Side-chain changes in a minibinder against the MelA VOC domain

The target is the VOC domain of protein MelA from Shewanella colwelliana: GIEFTEFATPDLDFMHKVFIDFGFSKLKKHKQKDIVYYKQNDINFLLNNEKQGFSAQFAKTHGPAISSMGWRVEDANFAFEGAVARGAKPAADEVKDLPYPAIYGIGDSLIYFIDTFGDDNNIYTSDFEA

The starting design is a 76-residue minibinder: MTEKEIEELAEKYIKQIYKIQGPNFKKLLRFILEDEEVSKLIIIGFLSHMKDDISLEEAEKTYEEIYEKVKKILNS

Modelled complex:
Amino acid sequence: GIEFTEFATPDLDFMHKVFIDFGFSKLKKHKQKDIVYYKQNDINFLLNNEKQGFSAQFAKTHGPAISSMGWRVEDANFAFEGAVARGAKPAADEVKDLPYPAIYGIGDSLIYFIDTFGDDNNIYTSDFEA
Amino acid sequence: MTEKEIEELAEKYIKQIYKIQGPNFKKLLRFILEDEEVSKLIIIGFLSHMKDDISLEEAEKTYEEIYEKVKKILNS
């Protein structure tokens, strides 16, 4: 299943308001990157506020867009290596704003492989702060 | 997904919006019609979480069904 959907946009204040209007609550900010975590029930949205790099360029090129998705897998490195072996294009570390294995997906967006999810041991408790 | 399954998922989403938004329900529906580009992104994000293994094509078809249902609700 999908763990998170990450959005890029040239207008961050507007997208924040839209997330709130759609019923999301702003919960945390990433410890190292300007990425904000929003939640509604079991749905996790990330809003990437970085001014440089992949997300910023993606928004500049496409306008508002889904820049990545996190896919739940049992073992992130195994899933990544398998996908690359089957022909997926790996995303280099310098491209990614998040520290998880990733490949390019549709429209050159990123697919991250996530193997820590659920109650107390998930990326939002480990990599994000209030 | 069949056309029936697409319609059912669209209806499920609209019911979920109604439960969450309460008195702001129609305001959100008007926004969906007024800013299709941003609304589509948000709704596709929701649909990805509501249905495991939904393809982008299926999510877009479901969004189109949601859009048409919103028009009917607001014009009734």
């Amino acid at each position: 299943g999908i763990e998170f959907t990450e959005f890029a946009t040239p207008d961050l204040d507007f997208m924040h308001k839209v997330f709130i209007d759609f019923g999301f609550s702003k919960l945390k900010k990433h410890k190292q990157k300007d990425i904000v975590y929003y939640k509604q029930n079991d749905i996790n949205f990330l809003l990437n506020n970085e001014k440089q790099g992949f997300s910023a360029q993606f928004a500049k090129t496409h306008g508002p867009a889904i820049s990545s998705m996190g896919w739940r897998v049992e073992d992130a490195n195994f899933a990544f290596e398998g996908a690359v072996a089957r022909g997926a294009k790996p995303a280099a570390d310098e491209v990614k704003d998040l520290p998880y294995p990733a490949i390019y997906g549709i429209g050159d967006s990123l697919i991250y492989f996530i193997d820590t999810f659920g109650d107390d041991n998930n990326i939002y408790t480990s990599d994000f702060e209030a | 997904m069949t056309e029936k399954e697409i319609e059912e998922l669209a209806e499920k989403y609209i019911k979920q919006i109604y439960k969450i938004q309460g008195p702001n329900f129609k305001k959100l529906l008007r926004f969906i019609l007024e800013d299709e580009e941003v609304s589509k992104l948000i709704i596709i994000g929701f649909l990805s979480h509501m249905k495991d293994d939904i393809s982008l094509e299926e999510a877009e078809k479901t969004y189109e069904e949601i859009y048409e249902k919103v028009k009917k609700i607001l014009n009734s």

The site is largely hydrophobic. The target's helical Phe14, Met15, Val18, Phe19 and Phe22 adjoin a strand surface that includes Phe4, Thr5, Phe7, Ile43 and Phe45, while its Asp21, Gln40 and Asn41 offer polar groups. The binder lays its third helix across this site through Val38, Leu41, Ile42, Phe46 and His49, with further contacts from its other helices. All structures and outcomes here are computed rather than measured, so experiments might show something different.

Step 1 is p.Gly45Leu, and there is reason to expect much weaker binding than with the starting design. The binder's Gly45, in the third helix, only grazes target Thr5, Phe45 and Ile66. With leucine there, the binder cannot be placed reliably. Having no side chain probably lets glycine bring the helix close to the strands, leaving no room for leucine. The change is dropped.

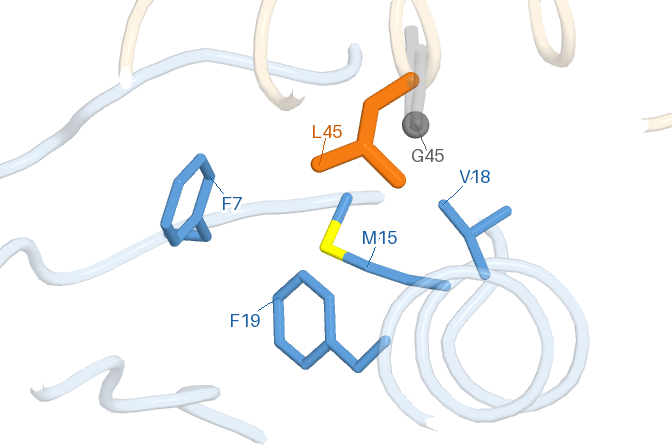
The p.Gly45Leu change near target Phe7, Met15, Val18 and Phe19, with the old binder overlaid on the new pose, the old residue gray, the new one orange and the target's residues blue. In every panel, a dashed line is a polar contact in that particular model; the text counts only contacts that most of the models share.

Step 2, p.Gln16Tyr, gives a binder predicted to be far tighter than the running best. In the first helix, Gln16 hardly reaches target Gln40 and Asn41. Tyrosine hydrogen-bonds to both and rests against Gln40, although binder Ile20 eases away from that residue. A long, rigid side chain with a polar tip seems well suited to this polar patch. This variant becomes the running best.

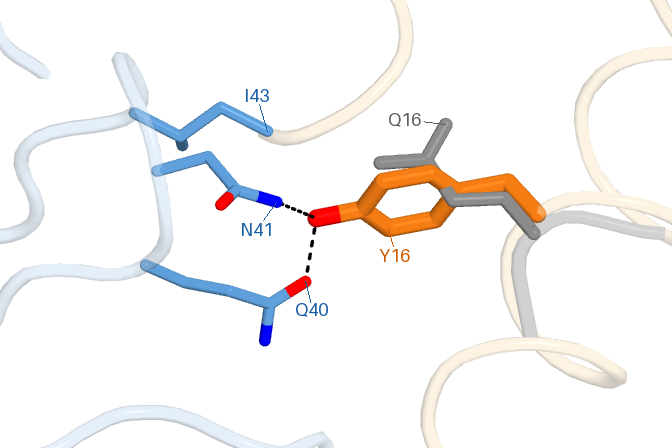
The p.Gln16Tyr change with target Gln40, Asn41 and Ile43.

Step 3 combines p.Val38Gly, p.Leu41Trp and p.His49Tyr, and in the modelled complex it binds far less favorably than the running best. Beforehand, binder Val38 covers target Phe14, Met15 and Val18, and binder Leu41 meets target Pro64 and Ala65. Binder His49 lies against target Ile2, Phe4 and Ile43 and hydrogen-bonds to Thr5. No dependable pose remains. Lost packing and added bulk could both contribute, and none of the changes is kept.

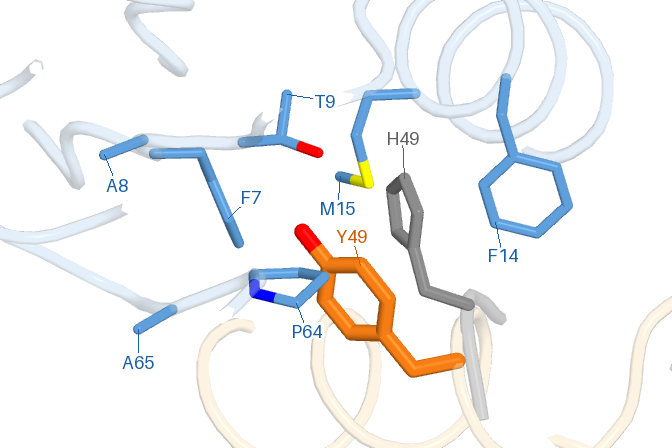
The p.His49Tyr change near target Phe7, Phe14, Met15 and Pro64, with the old binder overlaid on the new pose.

In step 4, with p.Leu28Ile, p.Phe31Arg and p.Asp52Thr, predicted binding suffers. In the second helix, Ile28 keeps leucine's contact with target Phe22. Arg31 still meets target Val18 and Phe22, but trades Phe14 for a salt bridge to Asp21. The binder's loop residue Thr52 settles against target Gly1, while its Gln21 loses a hydrogen bond to the target backbone. The new contacts apparently do not repay the losses, and the set is discarded.

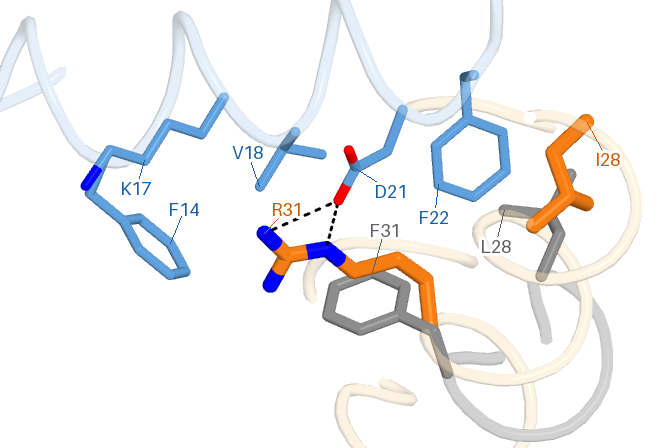
The p.Phe31Arg and p.Leu28Ile changes with target Phe14, Val18, Asp21 and Phe22.

With p.Asp35Lys in step 5, the binder's computed hold loosens greatly. Asp35, in the loop before the third helix, brushes target Phe14, whereas lysine finds no lasting partner. Binder Phe31 loses target Phe14, and binder His49 loses target Ile2 and exchanges its hydrogen bond to Thr5 for one to the Asn44 backbone. The charge reversal may shift how this design sits, though the local contacts do not explain so large a drop. Asp35 stays.

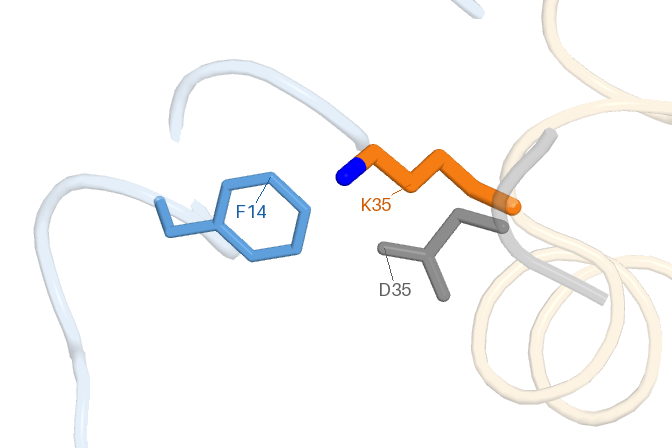
The p.Asp35Lys change with target Phe14.

If the binder takes p.Leu28Met, p.Gly45Phe and p.His49Asn, as in step 6, it is expected to bind much less strongly. The original residues face target Phe22 and the strand surface around Thr5, and the variant has no trustworthy pose to compare. Crowding at binder position 45 would agree with step 1, but the other changes may share the blame. All are dropped.

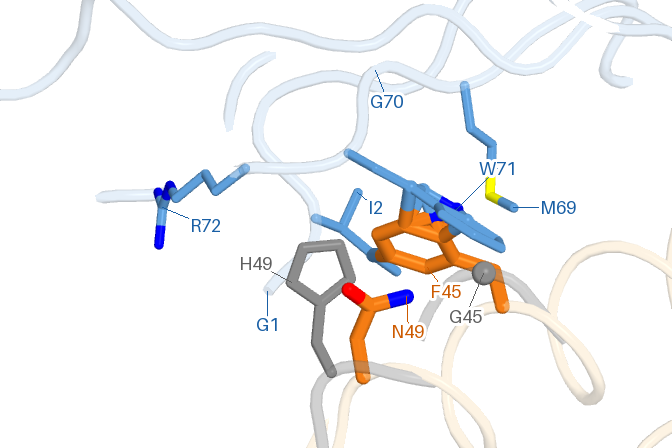
The p.His49Asn and p.Gly45Phe changes near target Ile2, Met69 and Trp71, with the old binder overlaid on the new pose.

Step 7 is p.Ser39Val, and binding is expected to be about the same. In the third helix, valine turns serine's glancing contact with target Phe22 into hydrophobic packing. Among other shifts, however, binder Phe31 loses that same ring and binder Ile42 loses target Phe7. Gains and losses may cancel, and the running best keeps Ser39.

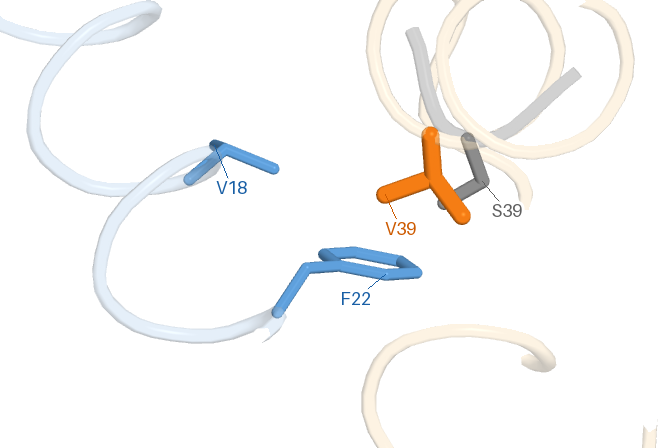
The p.Ser39Val change with target Val18 and Phe22.

Step 8, p.Val38Leu, is predicted to be roughly on par with the running best. Leucine keeps valine's contacts with target Phe14, Met15 and Val18 and also reaches Pro64, while binder Phe31 and Ile42 lose some packing. This hydrophobic patch seems to accept a larger aliphatic side chain without rewarding it. Val38 stays.

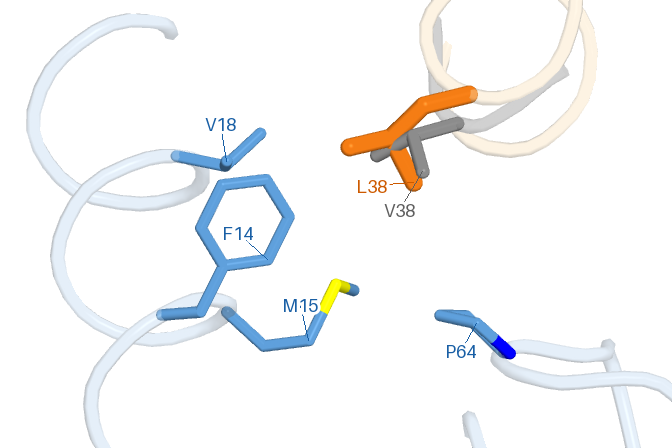
The p.Val38Leu change with target Phe14, Met15, Val18 and Pro64.

Step 9 joins p.Asn24Asp, p.Asp35Lys and p.Val38Ile, and the modelled variant binds about as favorably as the running best. Binder loop position 24 has no persistent target contact with either residue, and Lys35 again finds none. Ile38 covers the same target residues as valine. The penalty from step 5 is absent, so the accompanying changes may offset it, though the contacts do not show how. Nothing is carried forward.

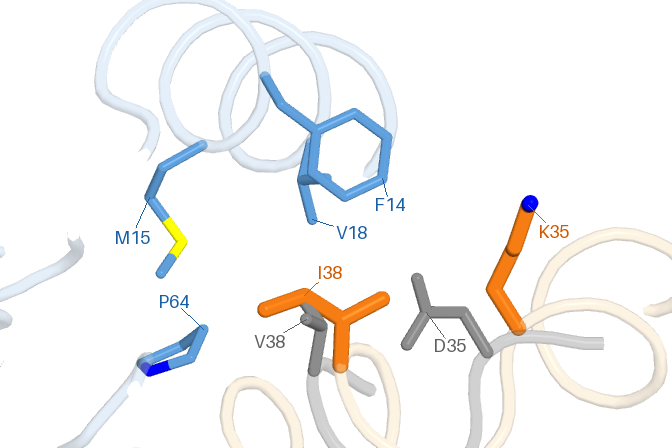
The p.Val38Ile and p.Asp35Lys changes with target Phe14, Met15, Val18 and Pro64.

In step 10, with p.Gly45Val, computed binding suffers badly. Glycine's light touch on target Thr5, Phe45 and Ile66 gives way to a complex with no reliable arrangement. Valine is smaller than leucine, but it branches next to the backbone and probably still holds the helix off the strands. Gly45 stays.

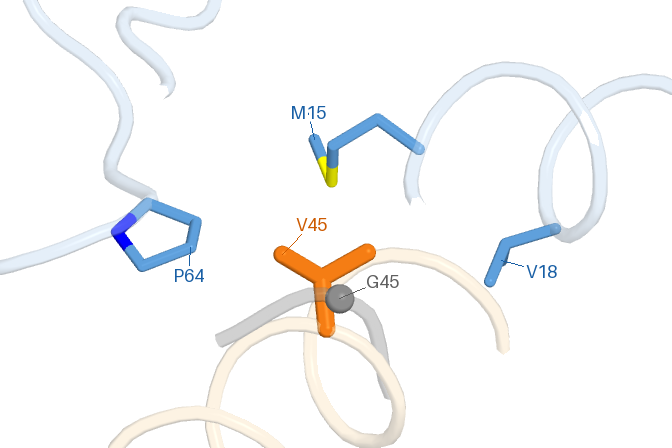
The p.Gly45Val change near target Met15, Val18 and Pro64, with the old binder overlaid on the new pose.

With p.Ile20Ser, p.His49Leu and p.Leu56Val in step 11, the predicted hold loosens sharply. In the running best, Ile20 skims target Phe22 and Gln40, His49 bonds to target Thr5, and Leu56 in the fourth helix rests on target Ile106. The variant cannot be positioned with confidence and is set aside. Leucine lacks histidine's flat, hydrogen-bonding ring, which may matter, but that change is not isolated.

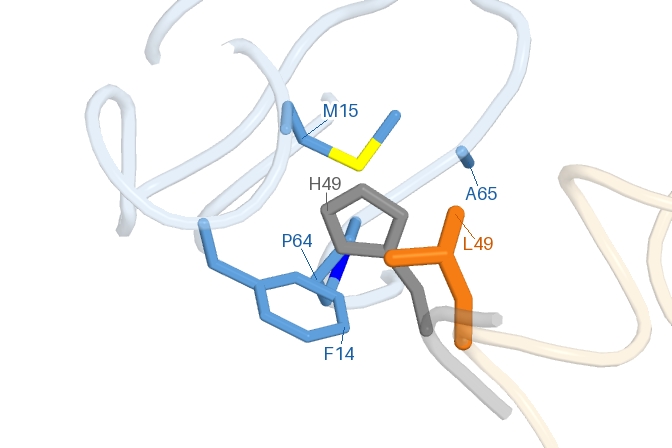
The p.His49Leu change near target Phe14, Met15, Pro64 and Ala65, with the old binder overlaid on the new pose.

Given p.Ile42Met and p.Gly45Ser in step 12, the binder is expected to bind far less strongly. Binder Ile42 normally sits centrally among target Phe7, Val18, Phe19, Phe22 and Phe45, and no credible pose survives the pair of changes. Even serine may be too large at binder position 45, or flexible methionine may fill the central pocket poorly. Neither is kept.

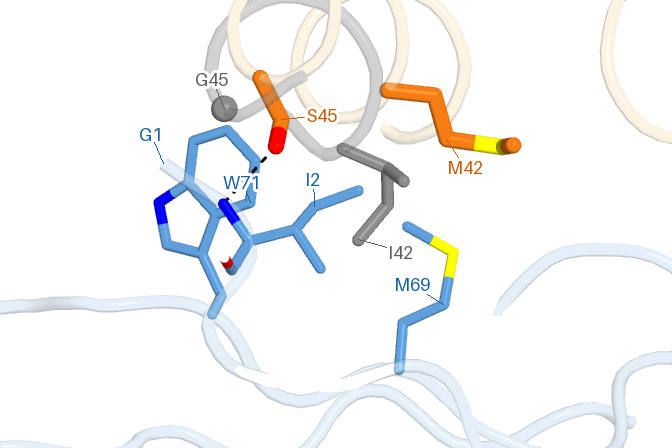
The p.Ile42Met and p.Gly45Ser changes near target Ile2, Met69 and Trp71, with the old binder overlaid on the new pose.

Step 13 is p.Ile43Thr, and there is reason to expect stronger binding. The binder's Ile43, in the third helix, only grazes target Phe22, and threonine makes no sustained contact. Elsewhere, binder Ile17, Leu28 and Glu37 gain contacts with target Phe22, Asp21 and Pro64 respectively, while binder His49 loses its bond to target Thr5. The benefit looks indirect, and the contacts leave its cause unclear. This becomes the running best.

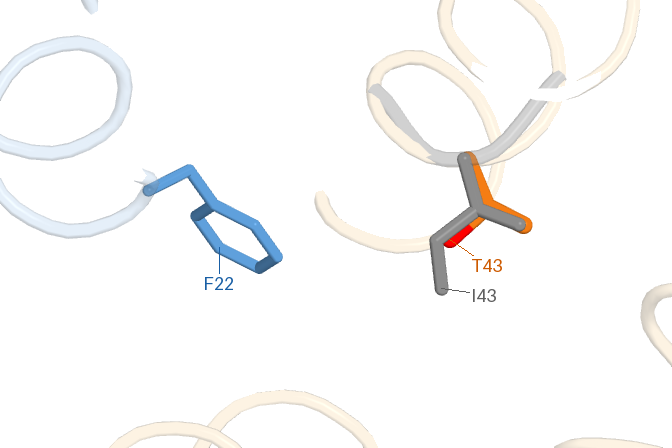
The p.Ile43Thr change with target Phe22.

Step 14 brings p.Phe31Ile, p.Phe46Met and p.Leu56Phe, giving a binder predicted to be tighter than the running best. Ile31 leaves target Phe14, Val18 and Phe22 for Asp21. Met46 keeps target Phe22, Phe24 and Ile43 and swaps Gln40 for Phe45, while Phe56 retains only a faint contact with target Ile106. Binder Ile32 and Ser39 now meet target Phe22, and binder Asp35 meets target Phe14. Removing bulky rings may let these neighbors settle closer, but no single change can take the credit. All are carried forward.

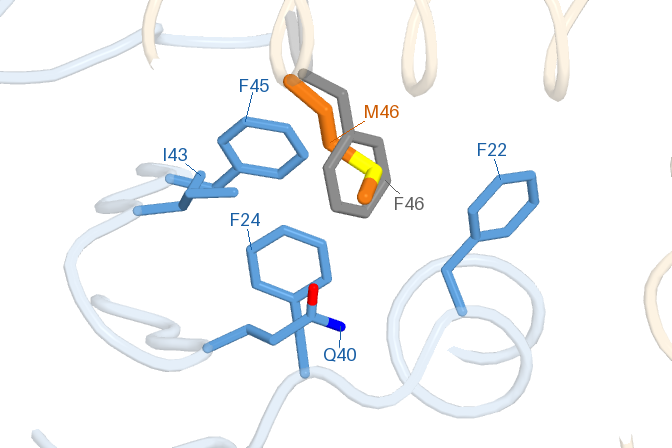
The p.Phe46Met change with target Phe22, Phe24, Gln40, Ile43 and Phe45.

Step 15 pairs p.Asp35Lys with p.Thr43Ile, and in the modelled complex it binds more favorably than the running best. Lys35 keeps aspartate's contact with target Phe14 and adds a salt bridge to target Asp21, and the restored binder Ile43 now presses against target Phe22. Lysine has no partner in steps 5 and 9, and isoleucine trails threonine in step 13, so the changes from step 14 may have altered what suits these positions. Both changes are kept, their separate shares unknown.

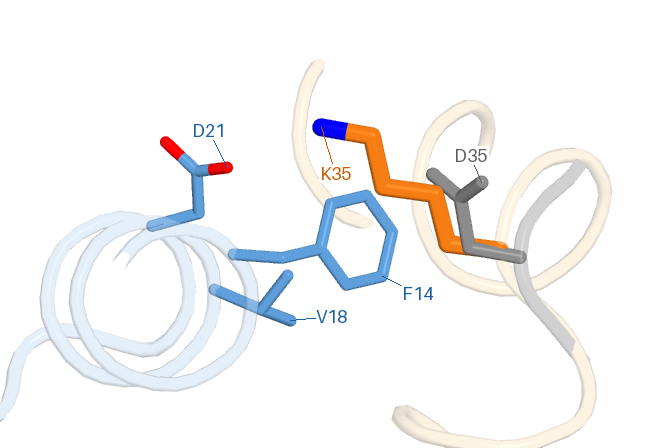
The p.Asp35Lys change with target Phe14, Val18 and Asp21.

In step 16, with p.Ile32Gly and p.Glu37Ile, predicted binding suffers heavily. Binder Ile32 lies against target Phe22 and binder Glu37 against target Pro64, but their replacements scarcely reach those partners. Binder Met46 also loses target Phe22, and binder Lys35 comes near the like charge of target Lys17. Glycine may both open a gap and weaken the second helix, although the two changes cannot be separated. Both are dropped.

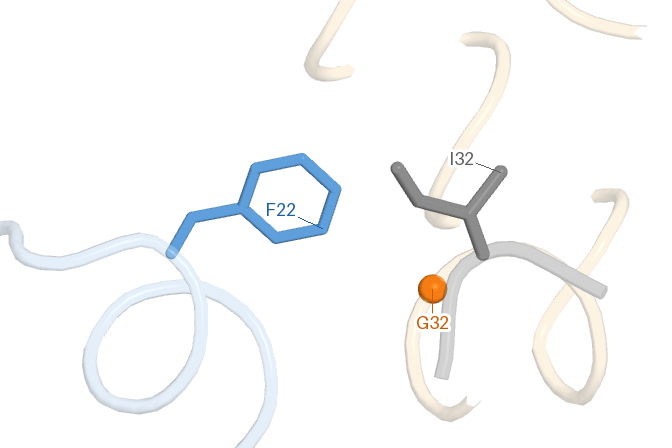
The p.Ile32Gly change with target Phe22.

The best design overall comes from step 15 and is predicted to bind far better than the start. It carries p.Gln16Tyr, p.Phe31Ile, p.Asp35Lys, p.Phe46Met and p.Leu56Phe: MTEKEIEELAEKYIKYIYKIQGPNFKKLLRIILEKEEVSKLIIIGMLSHMKDDISFEEAEKTYEEIYEKVKKILNS

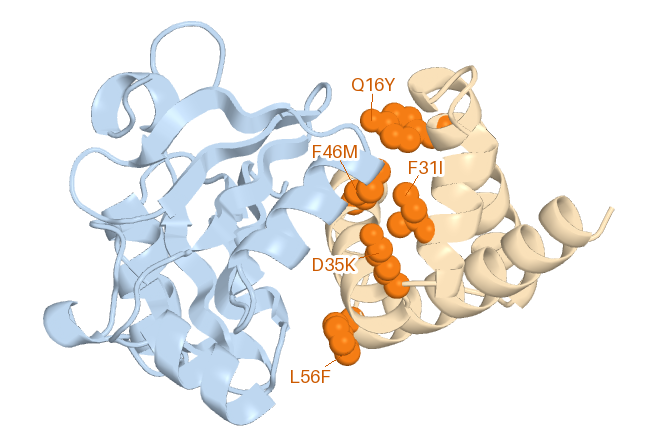
The whole final complex, with the target pale blue, the binder pale orange and the side chains that differ from the start as orange spheres.

The predictions favor a binder whose third helix lies close along the target's hydrophobic face, with an aliphatic residue at 38 (valine, leucine or isoleucine), hydrophobic Leu41, Ile42 and Met46, glycine at 45 and histidine at 49. Around that helix, they favor Tyr16 for hydrogen bonds to target Gln40 and Asn41, the clearest single gain, and nonpolar binder side chains at 28 and 32 against target Phe22. Binder Lys35 and Ile43 are favored as a pair once Ile31, Met46 and Phe56 are present, a setting in which the lysine reaches target Asp21.

The predictions argue most directly against a bulky side chain at binder position 45. They also caution against lysine at 35 without a partner and, on evidence from combined changes only, against replacing His49 or cutting positions 32 or 38 down to glycine.